# Reading a nanobody interface on nucleoside 2-deoxyribosyltransferase, one substitution at a time

The target here is nucleoside 2-deoxyribosyltransferase, an enzyme that moves deoxyribose between nucleobases. The binder is a nanobody, a single antibody domain that reaches its target mainly through three loops, CDR1 to CDR3. Every structure and every verdict below was computed from predicted complexes; nothing was measured at the bench.

Target sequence: MERSMILYLSGPITGVDNYQEIFRTARGRLAAMGYKVINPAEMIGVLHEGASYEDFLDIDLALLAKADVLVQLPDWEGSRGANRELGFALGTDKIVVSLDSLLGGGDDHGPAGDL

Starting nanobody: QVQLVESGGGSVQPGGSLRLSCVVSGYTFIISSGGWFRQVPGKGLEWVSGIRVSDGSTYYADSVKGRFTISQDNAKNTVYLQMNSLKPEDTAMYYCAAQVRDIVSGISPQYWGKGTQVTVSS

A model of the two together, with the target as the first chain:
Amino acid sequence: MERSMILYLSGPITGVDNYQEIFRTARGRLAAMGYKVINPAEMIGVLHEGASYEDFLDIDLALLAKADVLVQLPDWEGSRGANRELGFALGTDKIVVSLDSLLGGGDDHGPAGDL
Amino acid sequence: QVQLVESGGGSVQPGGSLRLSCVVSGYTFIISSGGWFRQVPGKGLEWVSGIRVSDGSTYYADSVKGRFTISQDNAKNTVYLQMNSLKPEDTAMYYCAAQVRDIVSGISPQYWGKGTQVTVSS
């Protein structure tokens, strides 16, 4: 089966005042490069005001399940949500790549040179 | 220790063909997914193609659809990229990524290769 690859943005939300702008900007840049992108930050307003962390988690994992690639936003290492999404991606055969690598942050040495 | 080694790069004239190979060594478990990325100096890493082995799904960037074919052979622990009708804009360092199932952890960690150069010029 041949189809377009679908990207999912994974990164810090808790404690980040401008996370919606960060996710929206990342989606816009990737979309301009021709990628199809799921932005979970756009779903925050879909649930009622009393929605729990577990409610958002369920939605985010369902969105990630529909993607083929997990894209790691900056500062993901300290995010519990982003690390859980990484574990899910590795357990469900989704390729993982950093946003910086896709946008040109991986210098002339390529991904292996980021050490 | 799992290592990915790309091969099959080289120089070719426009319209030519190359076949890239990505061999997983050091451990013989199943490749669960594979992908190819490419990078031109000064630009970002561009996704090219991917394969999910569990259901046989293949994925292509619009710029390579119809010209490139990804495949895999688990008996040889190898992911392939057949590149036909090559163009100068396909010139790049090509990197393999693969997820390889780890029986101890039960998940498929991702590994990257060191890259193989493809040059398309007259």

Both chains are numbered sequentially from their first residue. The site on the target has three parts. One is the loop at the start of the chain, Met1 to Met5, with Asp68 close by. The second is a helix end around Leu90, which runs into Asp93. The third is the strand Lys94 to Val97, a mostly greasy stretch with exposed backbone.

In the starting model, the nanobody's CDR2 covered the first part: Tyr59 packed on the target's Arg3 and Asp68, and Arg52 formed a salt bridge with Asp68. CDR1 met Asp93 through Ser32 and Ser33. CDR3 ran along the helix end and the strand, with Gln99, Ile107, Ser108 and Gln110 all in contact. Framework residues Phe37, Leu45, Trp47 and Trp112 added packing at the edges.

Each mutant was compared with the reference, meaning the best design at that point.

## 1. p.Gln110Trp

This CDR3 substitution was predicted to be damaging, so the reference stayed as it was. Gln110 had packed on the target's Ile95 and Val96, and its side chain had hydrogen-bonded to the backbone of Val96. The mutant's interface could not be modelled with confidence, so there are no new contacts to read. A likely factor is that the large tryptophan ring lacks the amide group glutamine offered to that backbone.

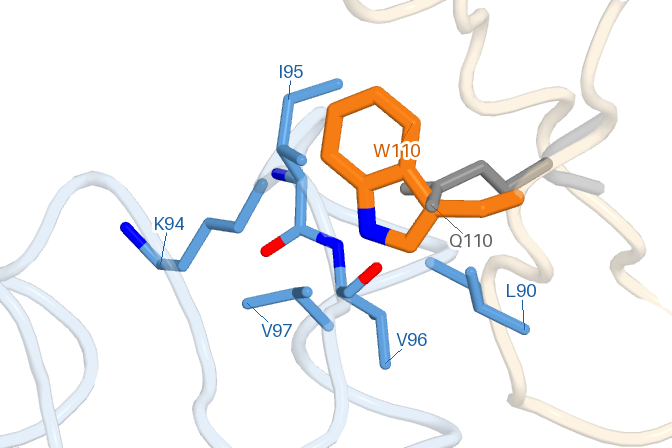
Gln110 (gray) replaced by Trp (orange), laid onto the earlier pose, near target residues Leu90, Lys94, Ile95, Val96 and Val97 (blue). These views use one predicted model apiece and draw its polar contacts as dashes; some don't hold up in repeat predictions, and the text doesn't count them.

## 2. p.Ser32Arg

In CDR1, this substitution was predicted to be tolerated, with no clear change in affinity, and it was not carried forward. Ser32 had hydrogen-bonded to the target's Asp93. Arg32 packed on the same residue and formed a salt bridge with it, as opposite charges should. Elsewhere, the binder's Lys65 lost its hydrogen bond to the target's Ser4, which may have offset the gain.

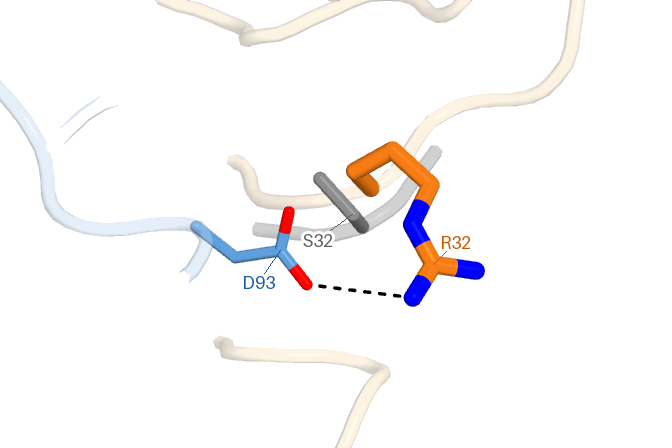
Ser32 replaced by Arg, beside target residue Asp93.

## 3. p.Ser57Glu/p.Gln110Trp

Together, these substitutions in CDR2 and CDR3 were predicted to be damaging, and the reference was kept. Ser57 had made only a marginal contact with the target's Met1, while Gln110 held its place on Ile95 and Val96. No reliable pose emerged for the mutant. Since p.Gln110Trp was already predicted to be harmful alone, it may account for the loss; what Glu57 contributed cannot be told.

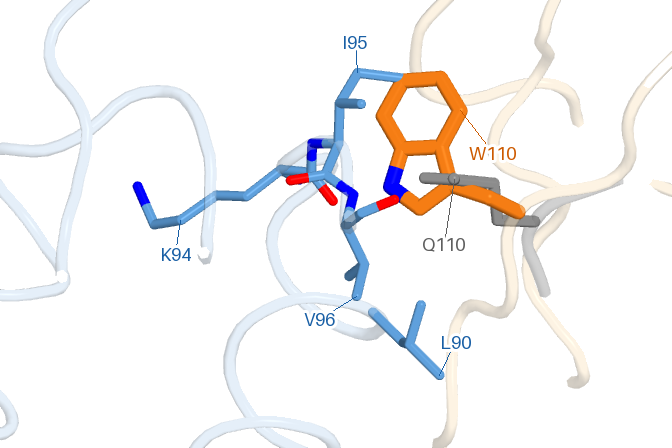
The p.Gln110Trp substitution of the double mutant, laid onto the earlier pose, near target residues Leu90, Lys94, Ile95 and Val96.

## 4. p.Ile107Leu

Predicted affinity hardly moved with this CDR3 substitution, which was tolerated but not adopted. Ile107 had packed on the target's Leu90. Leu107 made looser contact, spread over Gly87, Leu90 and Gly91. The two side chains are similar in size and equally greasy, which probably explains the small effect.

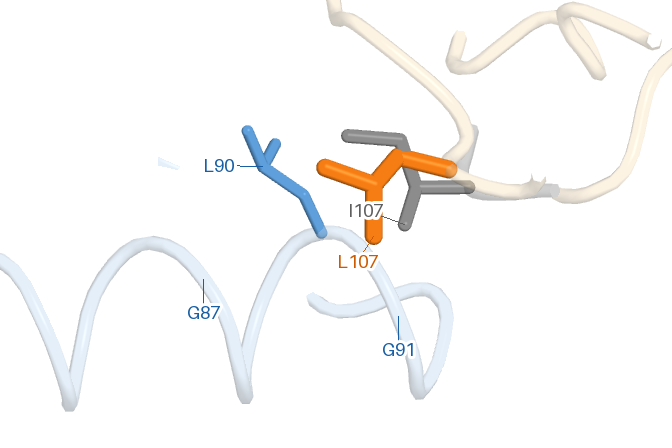
Ile107 replaced by Leu, near target residues Gly87, Leu90 and Gly91.

## 5. p.Gln110Glu

Here the substitution was predicted to be damaging, and the reference did not change. Glutamate is nearly the same size as glutamine, but it carries a negative charge in place of the neutral amide. The confident placement on Ile95 and Val96 was lost. Size alone therefore seems a poor explanation; the missing amide is a better candidate.

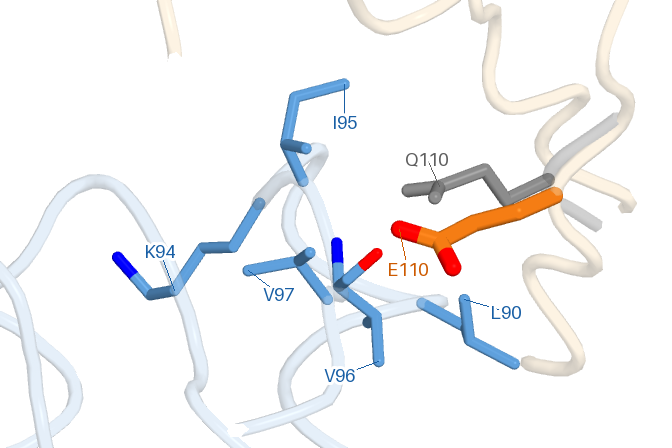
Gln110 replaced by Glu, laid onto the earlier pose, near target residues Leu90, Lys94, Ile95, Val96 and Val97.

## 6. p.Ser54Ala/p.Ser108Gln

Predicted affinity increased for this pair, in CDR2 and CDR3, and the double mutant became the new reference. Residue 54 made only a faint contact with the target's Asp93 before and after. At 108, serine had shared a backbone-to-backbone hydrogen bond with Leu90. The longer glutamine side chain instead hydrogen-bonded to the backbone of Leu90 and to Asp93, and the binder's Gln99 now packed on Leu90 too. The new contacts point to Gln108, but the two substitutions were never separated.

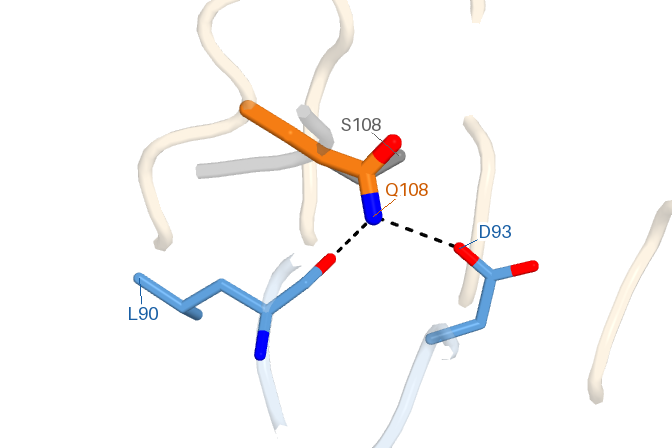
The p.Ser108Gln substitution, near target residues Leu90 and Asp93.

## 7. p.Ser32Arg

Tried again on the updated reference, this CDR1 substitution was predicted to be advantageous and was carried forward. Ser32 now only grazed the target's Asp93, whereas Arg32 packed on it and formed a salt bridge. Ser33 gained a hydrogen bond to the Asp93 backbone, and Tyr59 gained packing on Met5 and a hydrogen bond to Asp68. Trp112 lost its packing on Ala112. The charge pairing may have counted for more this time because serine had less to give up.

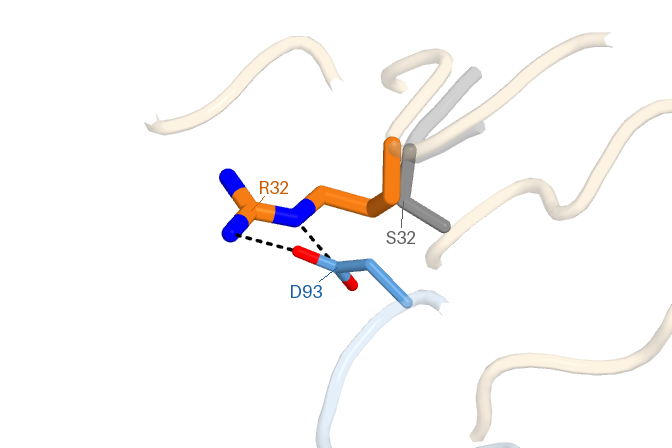
Ser32 replaced by Arg in the updated design, beside target residue Asp93.

## 8. p.Gln108Ser/p.Gln110Ile

This CDR3 pair was predicted to be strongly damaging, so the reference remained. Gln108 had hydrogen-bonded to Asp93 and the Leu90 backbone, and Gln110 to the Val96 backbone. The interface was no longer modelled with confidence. Isoleucine suits a greasy strand but cannot hydrogen-bond through its side chain, and serine is much shorter than glutamine. How the loss divides between them is unknown.

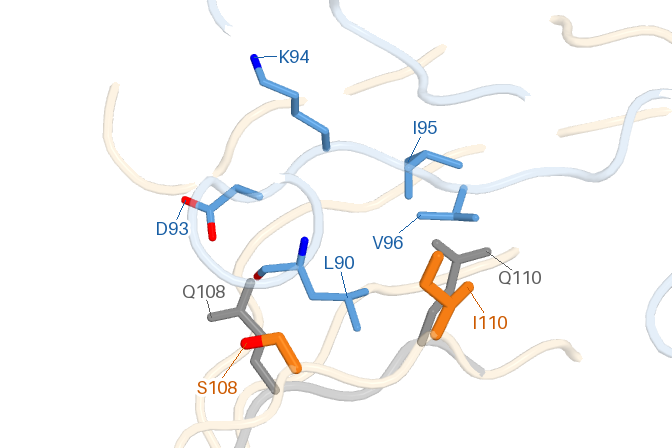
Gln108 replaced by Ser and Gln110 by Ile, laid onto the earlier pose, near target residues Leu90, Asp93, Lys94, Ile95 and Val96.

## 9. p.Tyr59Arg

A large drop in predicted affinity followed this CDR2 substitution, and the reference was retained. Tyr59 had packed on the target's Arg3, Met5 and Asp68, with a hydrogen bond to Asp68. No dependable pose was found for Arg59. Although Asp68 could attract an arginine, Arg3 would repel it, and the aromatic ring is gone.

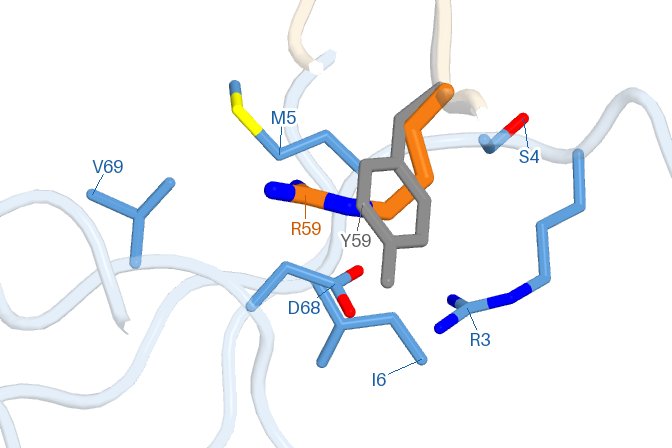
Tyr59 replaced by Arg, laid onto the earlier pose, near target residues Arg3, Ser4, Met5, Ile6, Asp68 and Val69.

## 10. p.Ser33Thr

This small CDR1 substitution was predicted to be advantageous, giving a new reference. Ser33 had packed on Asp93 and hydrogen-bonded to its backbone. Thr33 kept both contacts and also packed on the target's Ile95. Threonine's extra methyl group is a plausible source of the gain, since it adds greasy surface without removing the hydroxyl.

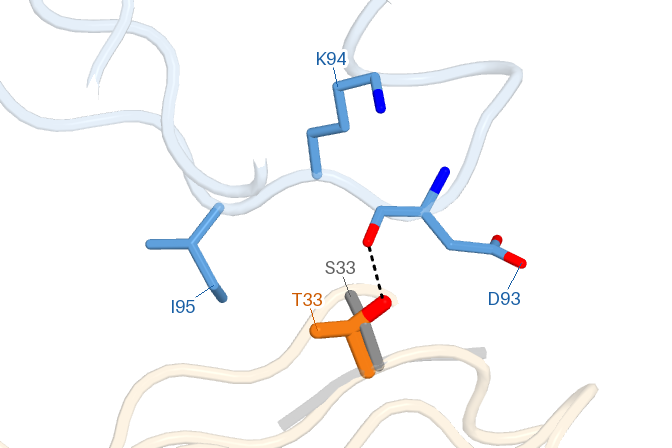
Ser33 replaced by Thr, near target residues Asp93, Lys94 and Ile95.

## 11. p.Thr33Asp/p.Gln110Leu

The combination was predicted to be strongly damaging, and the reference stood. Thr33 had been settled against Asp93 and Ile95, and Gln110 against Ile95 and Val96; neither placement survived with confidence. Asp33 would put a negative charge beside the target's own Asp93, while Leu110 cannot replace glutamine's hydrogen bond. Either could be to blame, and the pair does not tell them apart.

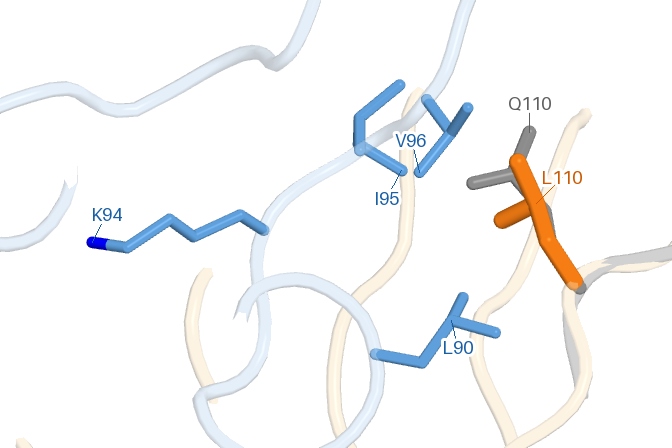
The p.Gln110Leu substitution of the double mutant, laid onto the earlier pose, near target residues Leu90, Lys94, Ile95 and Val96.

## 12. p.Arg32Ser/p.Gln108Gly

Predicted affinity fell sharply for this pair in CDR1 and CDR3, so it was set aside. Ser32 kept a hydrogen bond to Asp93 but not the salt bridge. Gly108, with no side chain, lost both of glutamine's hydrogen bonds and just skimmed Leu90. The binder's Arg101 formed a new salt bridge with Asp93 and a hydrogen bond to the Gly91 backbone, evidently without making up the difference. The two losses cannot be weighed separately.

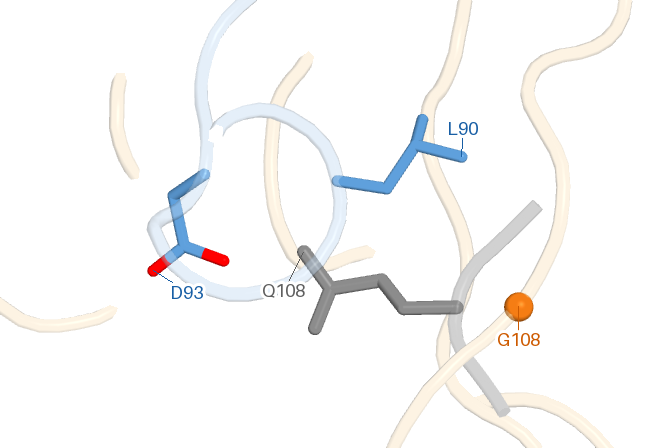
The p.Gln108Gly substitution of the double mutant, near target residues Leu90 and Asp93.

## 13. p.Gln99Asn

Predicted affinity increased greatly with this CDR3 substitution, which became the reference. Gln99 had packed on Leu90 and hydrogen-bonded to the backbone of Lys94. The shorter Asn99 hydrogen-bonded to the backbones of both Leu90 and Lys94 and packed on Asp93. Gln108 also gained packing on Gly91, while Thr33 lost its packing on Asp93. Asparagine keeps the amide on a shorter side chain, which may fit this spot better.

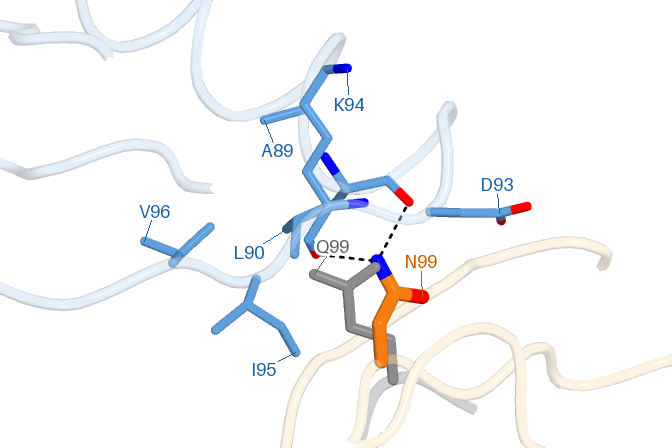
Gln99 replaced by Asn, near target residues Ala89, Leu90, Asp93, Lys94, Ile95 and Val96.

## 14. p.Tyr59Lys

In CDR2, this substitution was predicted to be strongly damaging, and it was dropped. Tyr59 had by now packed on Arg3, Ser4, Met5 and Asp68, with its hydrogen bond to Asp68 intact. Lys59 gave no trustworthy pose. Like arginine, lysine brings a positive charge close to the target's Arg3 and offers no aromatic ring.

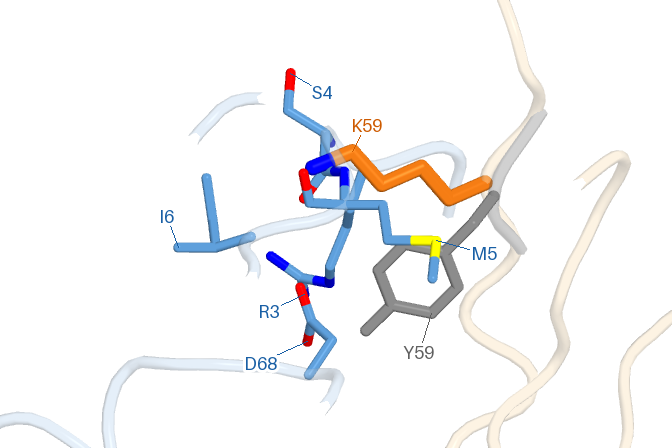
Tyr59 replaced by Lys, laid onto the earlier pose, near target residues Arg3, Ser4, Met5, Ile6 and Asp68.

## 15. p.Tyr59Ile

An uncharged replacement at the same position was also predicted to be strongly damaging, leaving the reference in place. This time the pose was readable. Ile59 still packed on Arg3, Met5 and Asp68, but the hydrogen bond to Asp68 was gone. Nearby, Ser57 lost its contacts with Arg3, and Thr58 lost a backbone hydrogen bond with Met1. Greasy bulk alone apparently does not replace tyrosine's ring and hydroxyl.

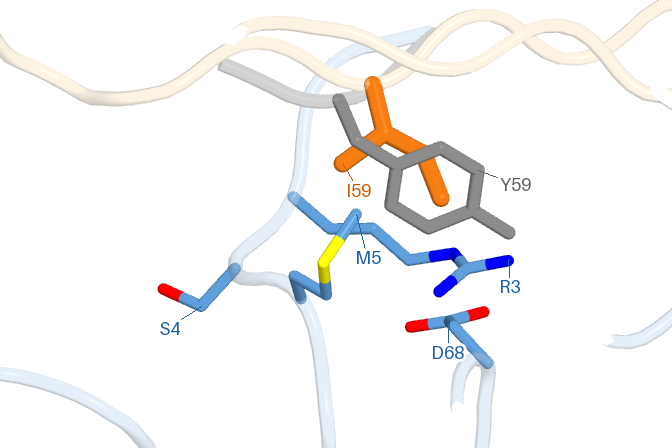
Tyr59 replaced by Ile, near target residues Arg3, Ser4, Met5 and Asp68.

## 16. p.Gln110Phe

This CDR3 substitution was predicted to be strongly damaging, and the reference was unchanged. Phe110 still packed on Ile95 and Val96, but the hydrogen bond to the Val96 backbone disappeared. The binder's Arg52 also came close to the target's Arg3, an unfavorable pairing of like charges. With the packing preserved, the lost hydrogen bond is the likelier problem.

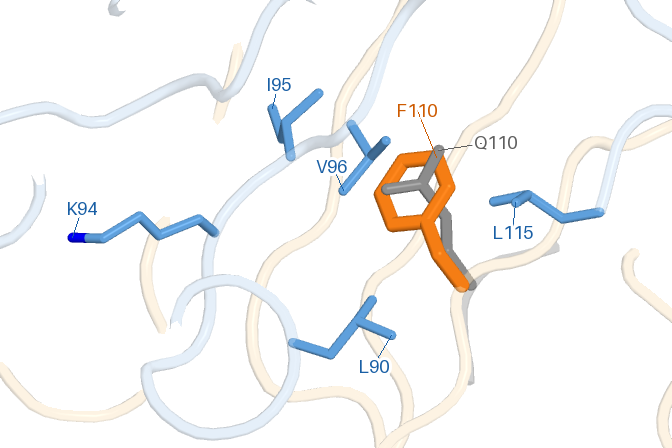
Gln110 replaced by Phe, near target residues Leu90, Lys94, Ile95, Val96 and Leu115.

## The best design and what this target wants

The best design overall was the p.Gln99Asn mutant, which also carried p.Ser32Arg, p.Ser33Thr, p.Ser54Ala and p.Ser108Gln. Its predicted affinity was far above that of the starting nanobody.

Final nanobody: QVQLVESGGGSVQPGGSLRLSCVVSGYTFIIRTGGWFRQVPGKGLEWVSGIRVADGSTYYADSVKGRFTISQDNAKNTVYLQMNSLKPEDTAMYYCAANVRDIVSGIQPQYWGKGTQVTVSS

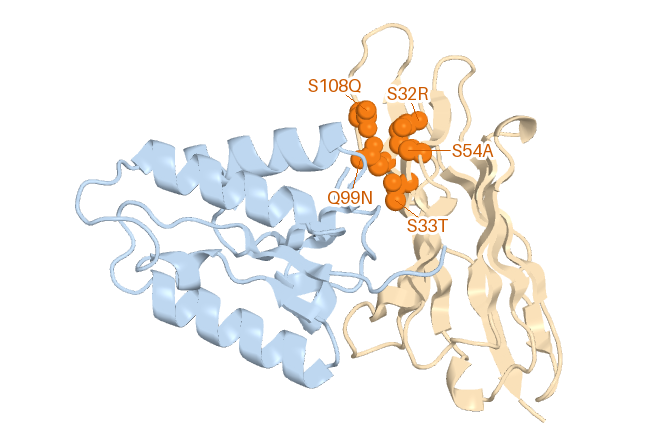
The whole final complex, with the target in pale blue, the nanobody in pale orange and the side chains that differ from the start as orange spheres.

The predictions favor a binder that matches this site's polar features as closely as its greasy ones. At position 110, they favor glutamine, which packs on Ile95 and Val96 while hydrogen-bonding to the strand's backbone. Tryptophan, glutamate and phenylalanine each scored worse alone, and isoleucine and leucine did so in pairs, so both greasy and charged replacements look risky.

At position 59, they favor tyrosine, whose ring and hydroxyl serve Arg3, Met5 and Asp68 together. Arginine, lysine and isoleucine all fell far short.

Around Asp93, the predictions favor a positive charge at position 32, although its benefit appeared only in the updated design. A small side chain with both a hydroxyl and a methyl group suits position 33; an acid there is best avoided, though it was tested only alongside another change. Short asparagine is favored at 99, where it reaches two backbone sites. Glutamine at 108 looks useful for Leu90 and Asp93, but it was never tested on its own. Position 107 seems to accept either isoleucine or leucine.